# Design review: an antibody Fv against a plant bHLH ACT-like domain protein

The target was a plant bHLH transcription factor ACT-like domain-containing protein from Mesangiospermae.

Target sequence: MQVSVSSVELEKKRGFRINVSMEKSQPELLTSVLEAFEELGLDVLDADVSCADDTAFRLEALGSSQSEAAERSVDEQMVRHAVLQAIKKCMDGSSI

Starting Fv, with VH and VL each numbered sequentially: VH: EVQLVESGGGLVQPGGSLRLSCAASGFTLSDYFMHWVRQAPGKGLEWVASIRTKIGSISYADSVKGRFTISADTSKNTAYLQMNSLRAEDTAVYYCARRAIYVTSSGRISYAFDYWGQGTLVTVSS VL: DIQMTQSPSSLSASVGDRVTITCRASQSIYYQLAWYQQKPGKAPKLLIYSADSLESGVPSRFSGSRSGTDFTLTISSLQPEDFATYYCQQLVRRSGLTFGQGTKVEIK

Predicted structure:
């Protein structure tokens, strides 16, 4: 499992680019990661998903803050943590 | 077989209150963002409010903040719009809609409102 | 807030005509745009998602395109059932999910 987050500047707003790579996909994984963005007040601007098969998951997404308040209260560590927590909830919710 | 049915519209005086319901069937309401969109007679579409119960996300248009409250009862698979301090400009057909996530053939992710109810009319007049 | 400026507000056309409707966003929304059709007394119906992708069951005479912040809905050969009002919608913002003002397509 690999999650990377970097800051970018988008039309005078602070944004974040994320990359998520997992060797095993789960139901709801895409939705859960996108919702982690929305919980932080980030808009999903541009996002692409690649599922080579039922097992692999790759997501690249670009999110921007919705307001100056959200921009100042959100950093790369918070985004990475929110995404990791969303993935963890999906993994723990799966039954064998 | 996805269906959304609004109810609770009617005639009310300015300053009054109404509660709208959006009963969902064919899907689990708490798995989606649900929205209210209104359309004044002869006018365009205006987004009003949204809710995602699983993540506790709620948003309002500036025109209704402080007067309208969106909520949901997951056990009844129903969303609600409590409308207080109603004004003449709130007169409209109120639709509920479901936001879906789409993935294009190239893997591009986008959103759209894939199912709408038939609407319920709210008339605010003296 | 992101404003969606839709044009024209109305147009008259004949069956078989090529119809073009435009929508401009006040800032970049990438591909987060949908097009809807609404007939009198009915709820809106999704036509196009992701600016250029056709919803299932929608006739192939409908198409969408994007050039920067300019978006176009095209009906290649207008049919009698296409006389309706069309709306664009941006879906970038979690709040302030704005629609264009609408374009009424009427029979000439």
């Amino acid at each position: 499992m690999q999650v990377s987050v970097s800051s970018v500047e988008l039309e005078k707003k602070r944004g974040f680019r994320i990359n998520v790579s997992m060797e095993k996909s789960q139901p709801e994984l895409l939705t859960s990661v996108l919702e982690a963005f929305e919980e932080l007040g980030l808009d999903v601007l541009d996002a692409d998903v690649s599922c080579a098969d039922d097992t692999a998951f790759r997501l690249e997404a670009l999110g921007s803050s919705q307001s100056e308040a959200a921009e100042r209260s959100v950093d790369e560590q918070m985004v990475r943590h929110a995404v990791l927590q969303a993935i963890k909830k999906c993994m723990d919710g799966s039954s064998i | 077989e996805v269906q959304l049915v609004e109810s609770g519209g009617g005639l009310v005086q300015p300053g009054g209150s109404l509660r709208l319901s959006c009963a969902a069937s064919g899907f689990t309401l708490s798995d989606y963002f649900m929205h209210w969109v209104r359309q004044a007679p002869g006018k365009g579409l205006e987004w009003v409010a949204s809710i995602r119960t699983k993540i506790g996300s709620i948003s309002y248009a500036d025109s209704v903040k402080g007067r309208f409250t969106i909520s949901a009862d997951t056990s009844k698979n129903t969303a609600y719009l409590q409308m207080n301090s109603l004004r003449a400009e709130d007169t409209a057909v109120y639709y509920c809609a479901r936001r879906a996530i789409y993935v294009t053939s190239s893997g591009r992710i986008s959103y759209a409102f894939d199912y709408w109810g038939q609407g319920t009319l709210v008339t605010v007049s003296s | 807030d992101i404003q969606m400026t839709q044009s024209p507000s109305s147009l008259s056309a004949s069956v078989g005509d090529r119809v073009t409707i435009t929508c401009r966003a006040s800032q970049s929304i990438y591909y987060q745009l949908a097009w809807y059709q609404q007939k009198p007394g009915k709820a809106p119906k999704l036509l196009i998602y992701s600016a250029d992708s056709l919803e299932s069951g929608v006739p192939s005479r409908f198409s969408g395109s994007r050039s920067g912040t300019d978006f176009t809905l095209t009906i290649s050969s207008l049919q009698p059932e296409d006389f309706a009002t069309y709306y664009c919608q941006q879906l970038v913002r979690r709040s302030g999910l704005t629609f264009g003002q609408g374009t009424k397509v009427e029979i000439k």

All structures and effects on binding described here were computed by structure prediction, not measured in a laboratory.

## Round 1: VH Ile55Tyr and Arg108Gly

Together, VH Ile55Tyr and Arg108Gly were predicted to weaken binding greatly. In the parent, Ile55 of CDR-H2 rested against the target's helical Glu35 and Glu39, while Arg108 of CDR-H3 grazed target Ala47 and Asp48. The variant could not be placed reliably, and neither mutation could be blamed individually.

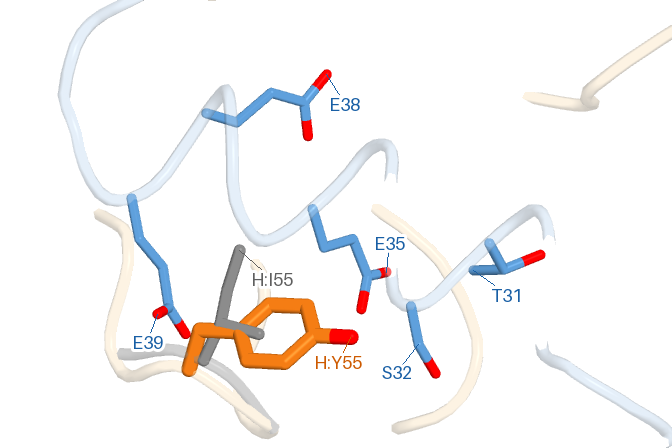
VH Ile55Tyr overlaid on the parent's pose near target Glu35, Glu38 and Glu39, with the old side chain gray, the new one orange and target residues blue. Here and below, any dashes link polar atoms that lie close in one sampled model; the text goes by what most predictions agree on, which may be fewer bonds.

## Round 2: VH Arg108Ser

With VH Arg108Ser alone, the modelled interface deteriorated. Serine gained a hydrogen bond to target Asp48, which arginine had only brushed. That bond may have been worth less than a positive charge near this acidic strand.

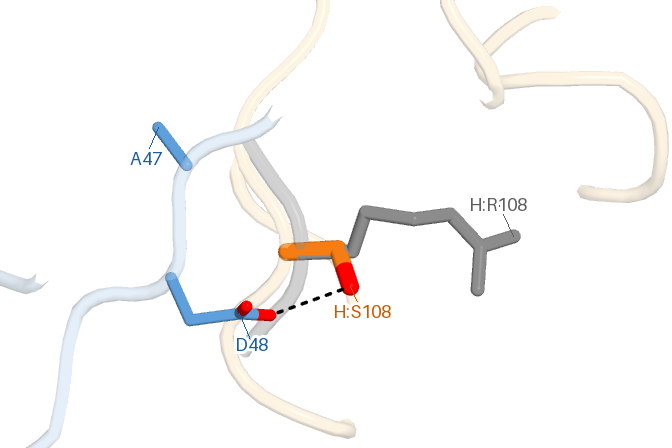
VH Arg108Ser beside target Ala47 and Asp48.

## Round 3: VH Phe33Ile and Ile109Thr

Pairing VH Phe33Ile with Ile109Thr was predicted to destabilize the complex severely. Ile109 in CDR-H3 had nestled against target Leu30, Ala47, Asp48 and Val49. Threonine kept the backbone hydrogen bond to Ala47 and added one from its side chain, but lost the packing with Asp48 and Val49, suggesting a poor match to this largely nonpolar patch. In CDR-H1, Ile33 scarcely reached target Glu38, against which phenylalanine had lain, and VL Arg94 also lost hold of that glutamate.

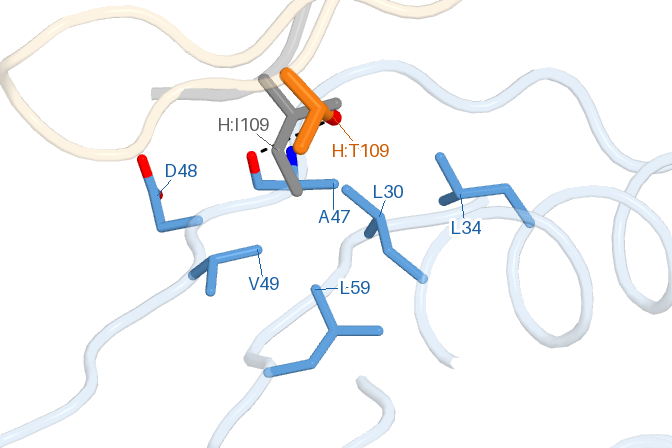
VH Ile109Thr among target Leu30, Ala47, Asp48 and Val49.

## Round 4: VH Phe33Tyr and VL Tyr30Trp

The modelled interface deteriorated sharply with VH Phe33Tyr and VL Tyr30Trp. Phe33 had contacted target Glu38, and Tyr30 of CDR-L1 had covered the target's strand residues Leu45, Asp46 and Leu62. Both mutations added bulk, but with no dependable pose for the variant, crowding remained a guess.

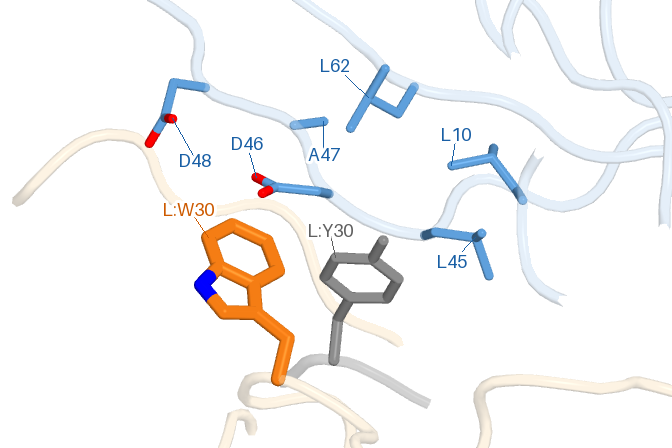
VL Tyr30Trp near target Leu45, Asp46 and Leu62.

## Round 5: VH Tyr111Asp

VH Tyr111Asp was predicted to weaken binding drastically. This CDR-H3 tyrosine had lightly touched target Leu34, Glu38 and Val44, and the variant's placement was uncertain. A carboxylate was probably ill suited to sitting between hydrophobic side chains and another acid.

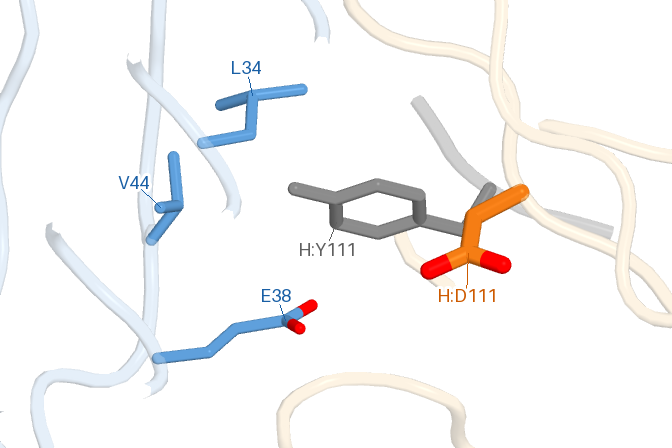
VH Tyr111Asp with target Leu34, Glu38 and Val44.

## Round 6: VL Arg93Ser

VL Arg93Ser was predicted to strengthen binding, and this variant replaced the starting design as the parent. Arg93 in CDR-L3 had formed a salt bridge with target Asp43 but also lay close to the positive target Lys13. Serine kept only a faint contact with Asp43. Relief of the repulsion plausibly outweighed the lost bridge, especially as neighboring VL Arg94 could pair with Asp43 in the new parent.

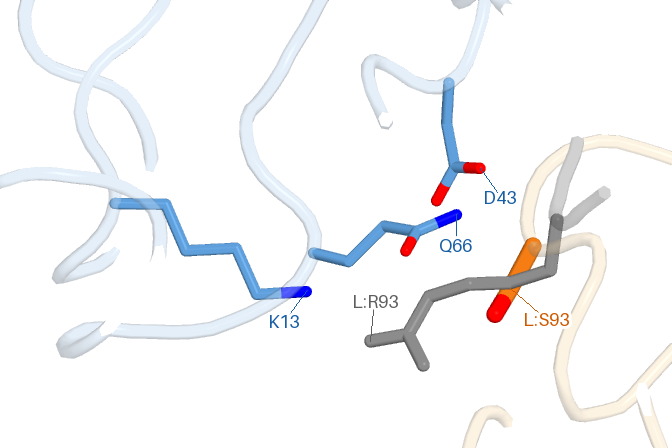
VL Arg93Ser near target Lys13, Asp43 and Gln66.

## Round 7: VH Gly107Ser and Arg108Trp

Combining VH Gly107Ser and Arg108Trp was predicted to destabilize the complex greatly. Gly107 had joined CDR-H3 to a target strand through a backbone hydrogen bond with Val49, while Arg108 skimmed target Ala47 and Asp48. No trustworthy pose emerged. Reduced backbone freedom, lost charge or the bulky indole could each have contributed.

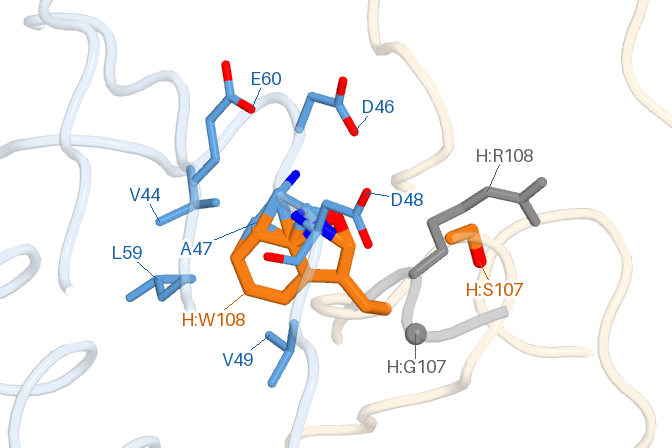
VH Gly107Ser and Arg108Trp alongside target Ala47, Asp48 and Val49.

## Round 8: VL Arg94Asn

VL Arg94Asn left predicted binding essentially unchanged, so the parent was kept. Arg94 in CDR-L3 had leaned on target Glu38, hydrogen-bonded to its backbone, and held target Asp43 through a salt bridge and its own backbone. Asparagine merely brushed target Asp43 and Gln66. The contacts did not explain why losing so much cost so little.

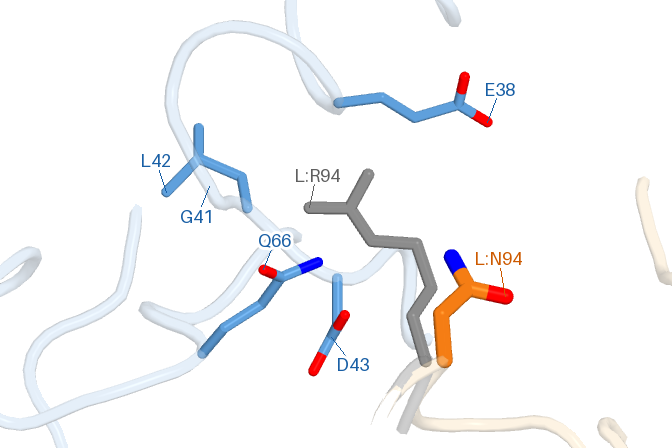
VL Arg94Asn near target Glu38, Asp43 and Gln66.

## Round 9: VH Ile55Arg

With VH Ile55Arg, the modelled interface deteriorated badly. Isoleucine had lain against target Glu38 and Glu39 in this parent. Arginine instead formed a salt bridge with target Glu35, and VH Phe33 lost its packing with Glu38. Despite the acidic surroundings, a compact nonpolar side chain seemed to fit the helix better than a long charged one.

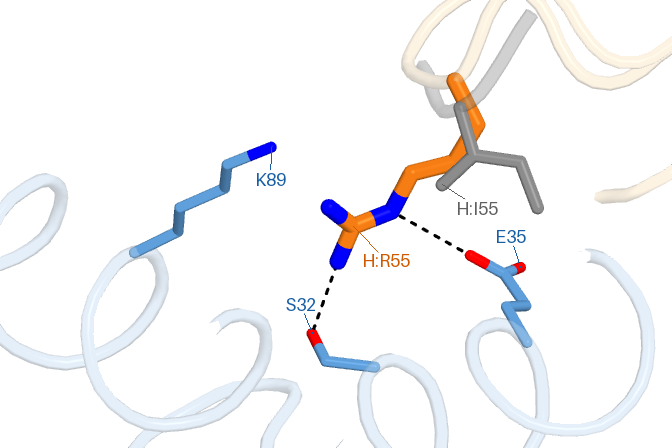
VH Ile55Arg near target Ser32, Glu35 and Lys89, with the parent overlaid on the variant's pose.

## Round 10: VH Val103Trp and VL Val92Tyr

VH Val103Trp with VL Val92Tyr was predicted to weaken binding severely. Val103 in CDR-H3 had met target Val49, and Val92 in CDR-L3 had met target Leu45. The variant had no reliable binding orientation. One or both hydrophobic sites may have lacked room for an aromatic ring.

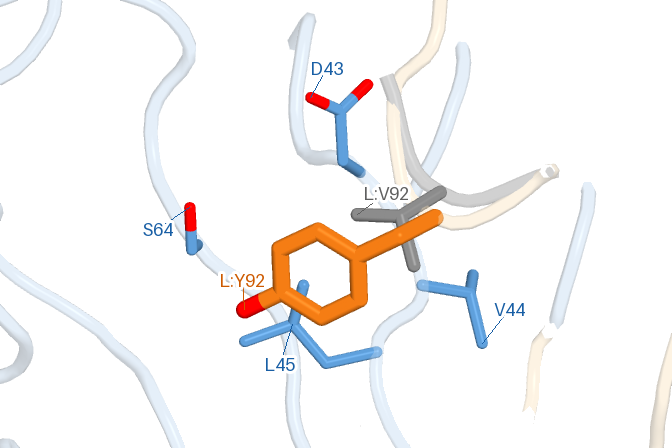
VL Val92Tyr overlaid on the parent's pose near target Asp43, Val44 and Leu45.

## Round 11: VH Gly107Leu

A large destabilization of the complex was predicted for VH Gly107Leu. Leucine preserved the backbone hydrogen bond to target Val49 and added packing against Val49 and Ser50, but VH Ile109 came away from target Asp48. The new side chain may have disturbed how the loop lay along the strand.

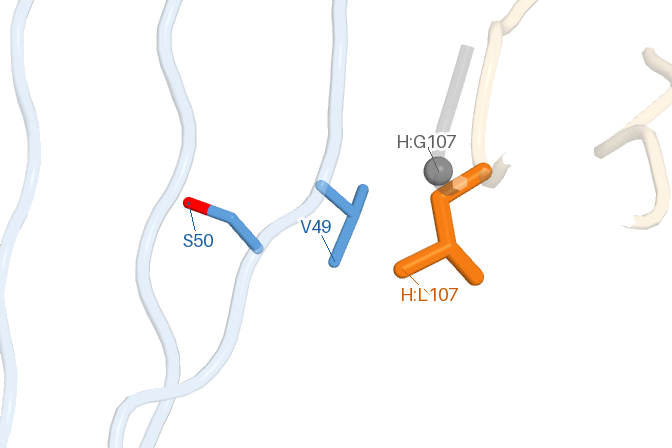
VH Gly107Leu beside target Val49 and Ser50.

## Round 12: VH Gly107Ala

VH Gly107Ala was also predicted to weaken binding greatly. The backbone bond to target Val49 survived, so the contacts offered no explanation. Since even a methyl group was costly, the loop may have relied on a backbone conformation most accessible to glycine.

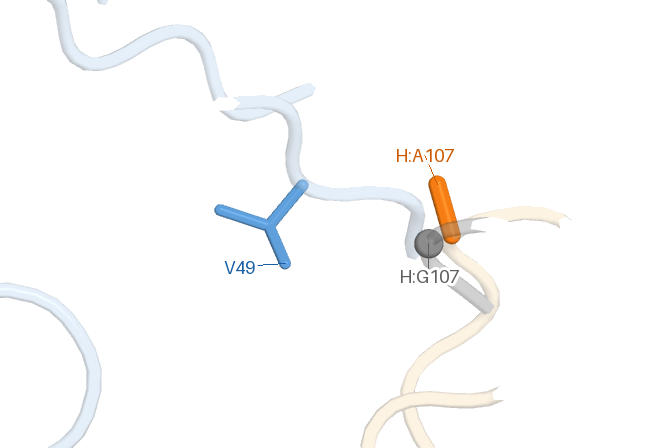
VH Gly107Ala beside target Val49.

## Round 13: VL Ile29Phe

The modelled interface deteriorated with VL Ile29Phe. Both side chains made only marginal contact with target Leu45, and VL Val92 gained packing against target Asp43. These contacts did not account for the decline, although the larger ring might have altered the shape of CDR-L1.

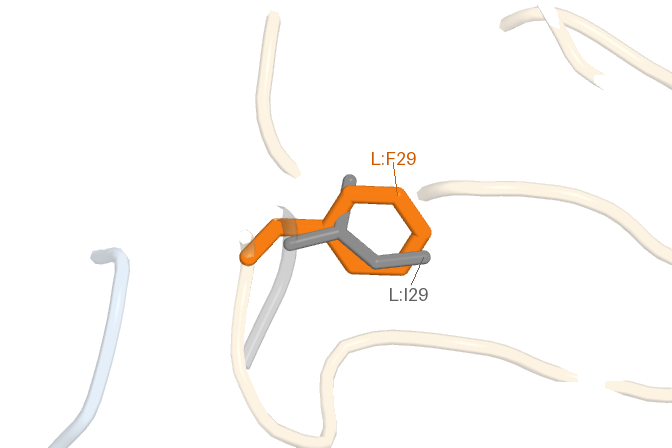
VL Ile29Phe, with no target residue near enough to be drawn.

## Round 14: VH Ile109Trp

VH Ile109Trp was predicted to destabilize the complex strongly. Tryptophan retained the backbone bond and packing with target Ala47, but exchanged target Leu30, Asp48 and Val49 for Leu34 and Val44. Meanwhile, VH Ile101 lost its packing with target Leu34, as did VH Ile55 with target Glu38. The indole appeared too large for the original site and may have displaced Ile101.

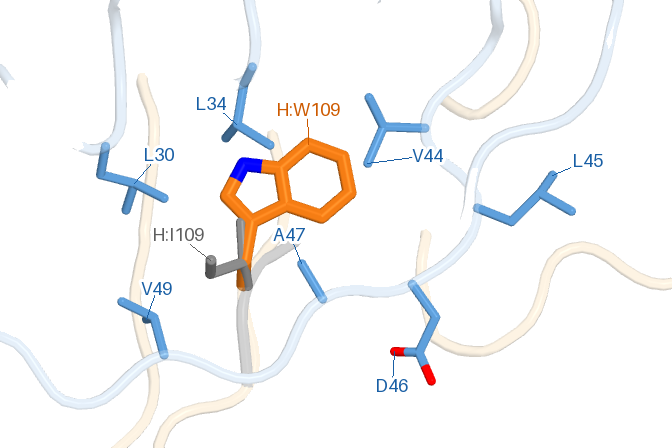
VH Ile109Trp among target Leu30, Leu34, Val44, Ala47 and Val49.

## Round 15: VH Ile101Ala

Predicted binding weakened sharply with VH Ile101Ala. Isoleucine had reached from CDR-H3 to Leu34 on the target helix, whereas alanine made no consistent target contact. This suggested that covering Leu34 required a hydrophobic side chain of sufficient length.

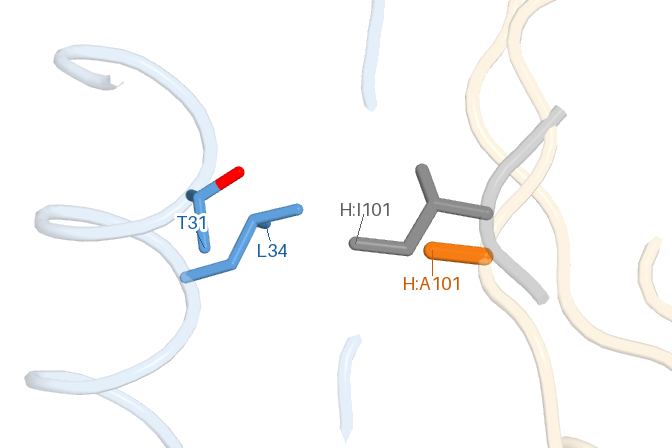
VH Ile101Ala near target Thr31 and Leu34.

## Round 16: VH Tyr102Leu and Ile109Val

With VH Tyr102Leu and Ile109Val, the modelled interface improved, and both mutations joined VL Arg93Ser in the parent. Valine preserved the packing with target Leu30, Ala47, Asp48 and Val49 and the backbone bond to Ala47. CDR-H3 position 102 had no persistent target contact before or after. Elsewhere, VH Phe33 and Ile55 lost their packing with target Glu38, and VH Asp31 approached the like-charged target Glu28, so the contacts did not explain the gain. The loop may have settled more comfortably, but neither mutation could be credited alone.

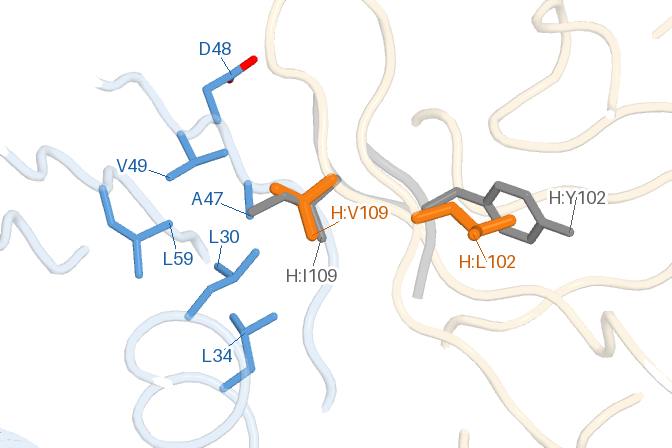
VH Ile109Val and Tyr102Leu with target Leu30, Ala47, Asp48 and Val49.

## Round 17: VH Gly107Tyr and VL Tyr30Trp

VH Gly107Tyr plus VL Tyr30Trp was predicted to weaken binding. Tyr107 kept the backbone bond to target Val49, Trp30 still covered target Leu45, Asp46 and Leu62, and the backbone of VL Ser28 gained a hydrogen bond to target Glu11. Nothing in these contacts explained the loss. It fitted the earlier preference for glycine at VH 107, though the tryptophan's share could not be separated.

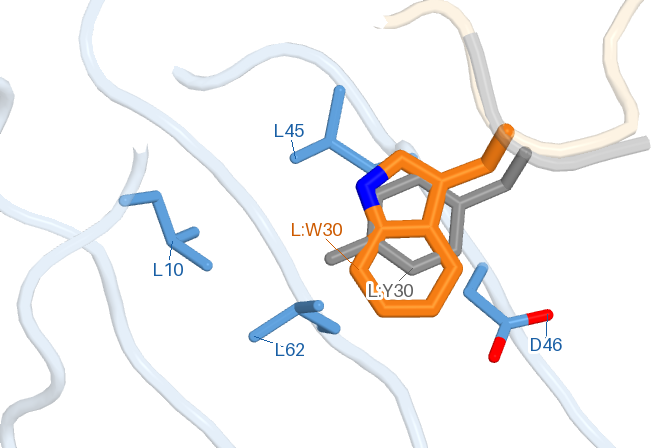
VL Tyr30Trp with target Leu10, Leu45, Asp46 and Leu62.

## Round 18: VL Ser28Arg

The modelled interface held about steady with VL Ser28Arg, which was not carried forward. Like serine, arginine at this CDR-L1 position only grazed target Glu11 and formed no salt bridge. VH Asp31 no longer sat close to target Glu28, without evident benefit.

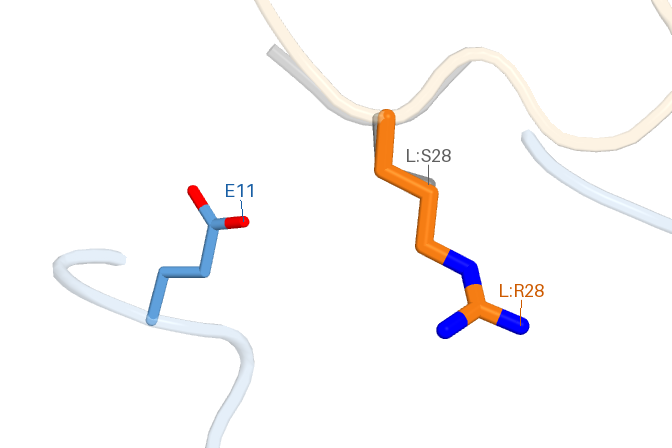
VL Ser28Arg near target Glu11.

## The final design and what the predictions favored

The best design came from round 16 and carried VH Tyr102Leu, VH Ile109Val and VL Arg93Ser. It was predicted to bind far more strongly than the starting Fv, with a confidently modelled interface.

Final sequence: VH: EVQLVESGGGLVQPGGSLRLSCAASGFTLSDYFMHWVRQAPGKGLEWVASIRTKIGSISYADSVKGRFTISADTSKNTAYLQMNSLRAEDTAVYYCARRAILVTSSGRVSYAFDYWGQGTLVTVSS VL: DIQMTQSPSSLSASVGDRVTITCRASQSIYYQLAWYQQKPGKAPKLLIYSADSLESGVPSRFSGSRSGTDFTLTISSLQPEDFATYYCQQLVSRSGLTFGQGTKVEIK

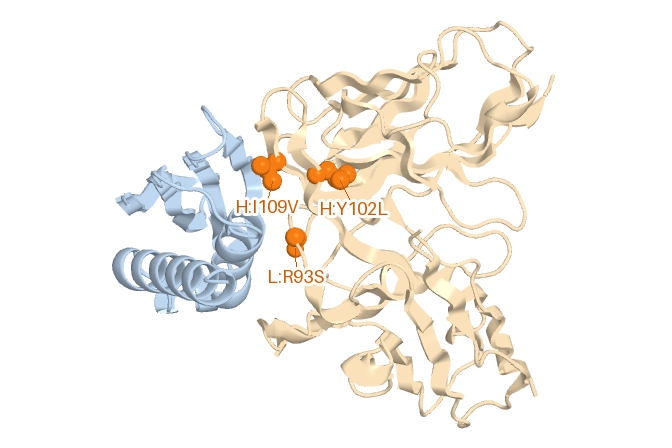
The final complex, with the target pale blue, the Fv pale orange and the side chains of VH Leu102, VH Val109 and VL Ser93 as orange spheres.

The predictions favored a CDR-H3 that paired its backbone with the target strand, VH 107 to Val49 and VH 109 to Ala47. Glycine suited position 107, and compact, nonpolar valine or isoleucine suited 109. Hydrophobic contacts surrounded this pairing: VH Ile101 met target Thr31 and Leu34, VH Val103 met target Val49, and VH Tyr111 met target Val44. VL Tyr30 and Val92 covered the patch around target Leu45.

The best model placed positive charge against the acidic helix, with VH Arg52 and Arg99 bridging to target Glu35 and Glu38 respectively, although neither arginine was mutated. Arginine was preferred to serine at VH 108, but serine was preferred at VL 93, near target Lys13. VL 28 and 94 tolerated the changes tried.

The predictions argued against replacing VH Gly107, shortening VH Ile101, or placing arginine at VH 55, tryptophan at VH 109 or an acid at VH 111. Every variant that introduced a larger aromatic side chain fared worse, and an added hydrogen bond or salt bridge was no guarantee of stronger predicted binding.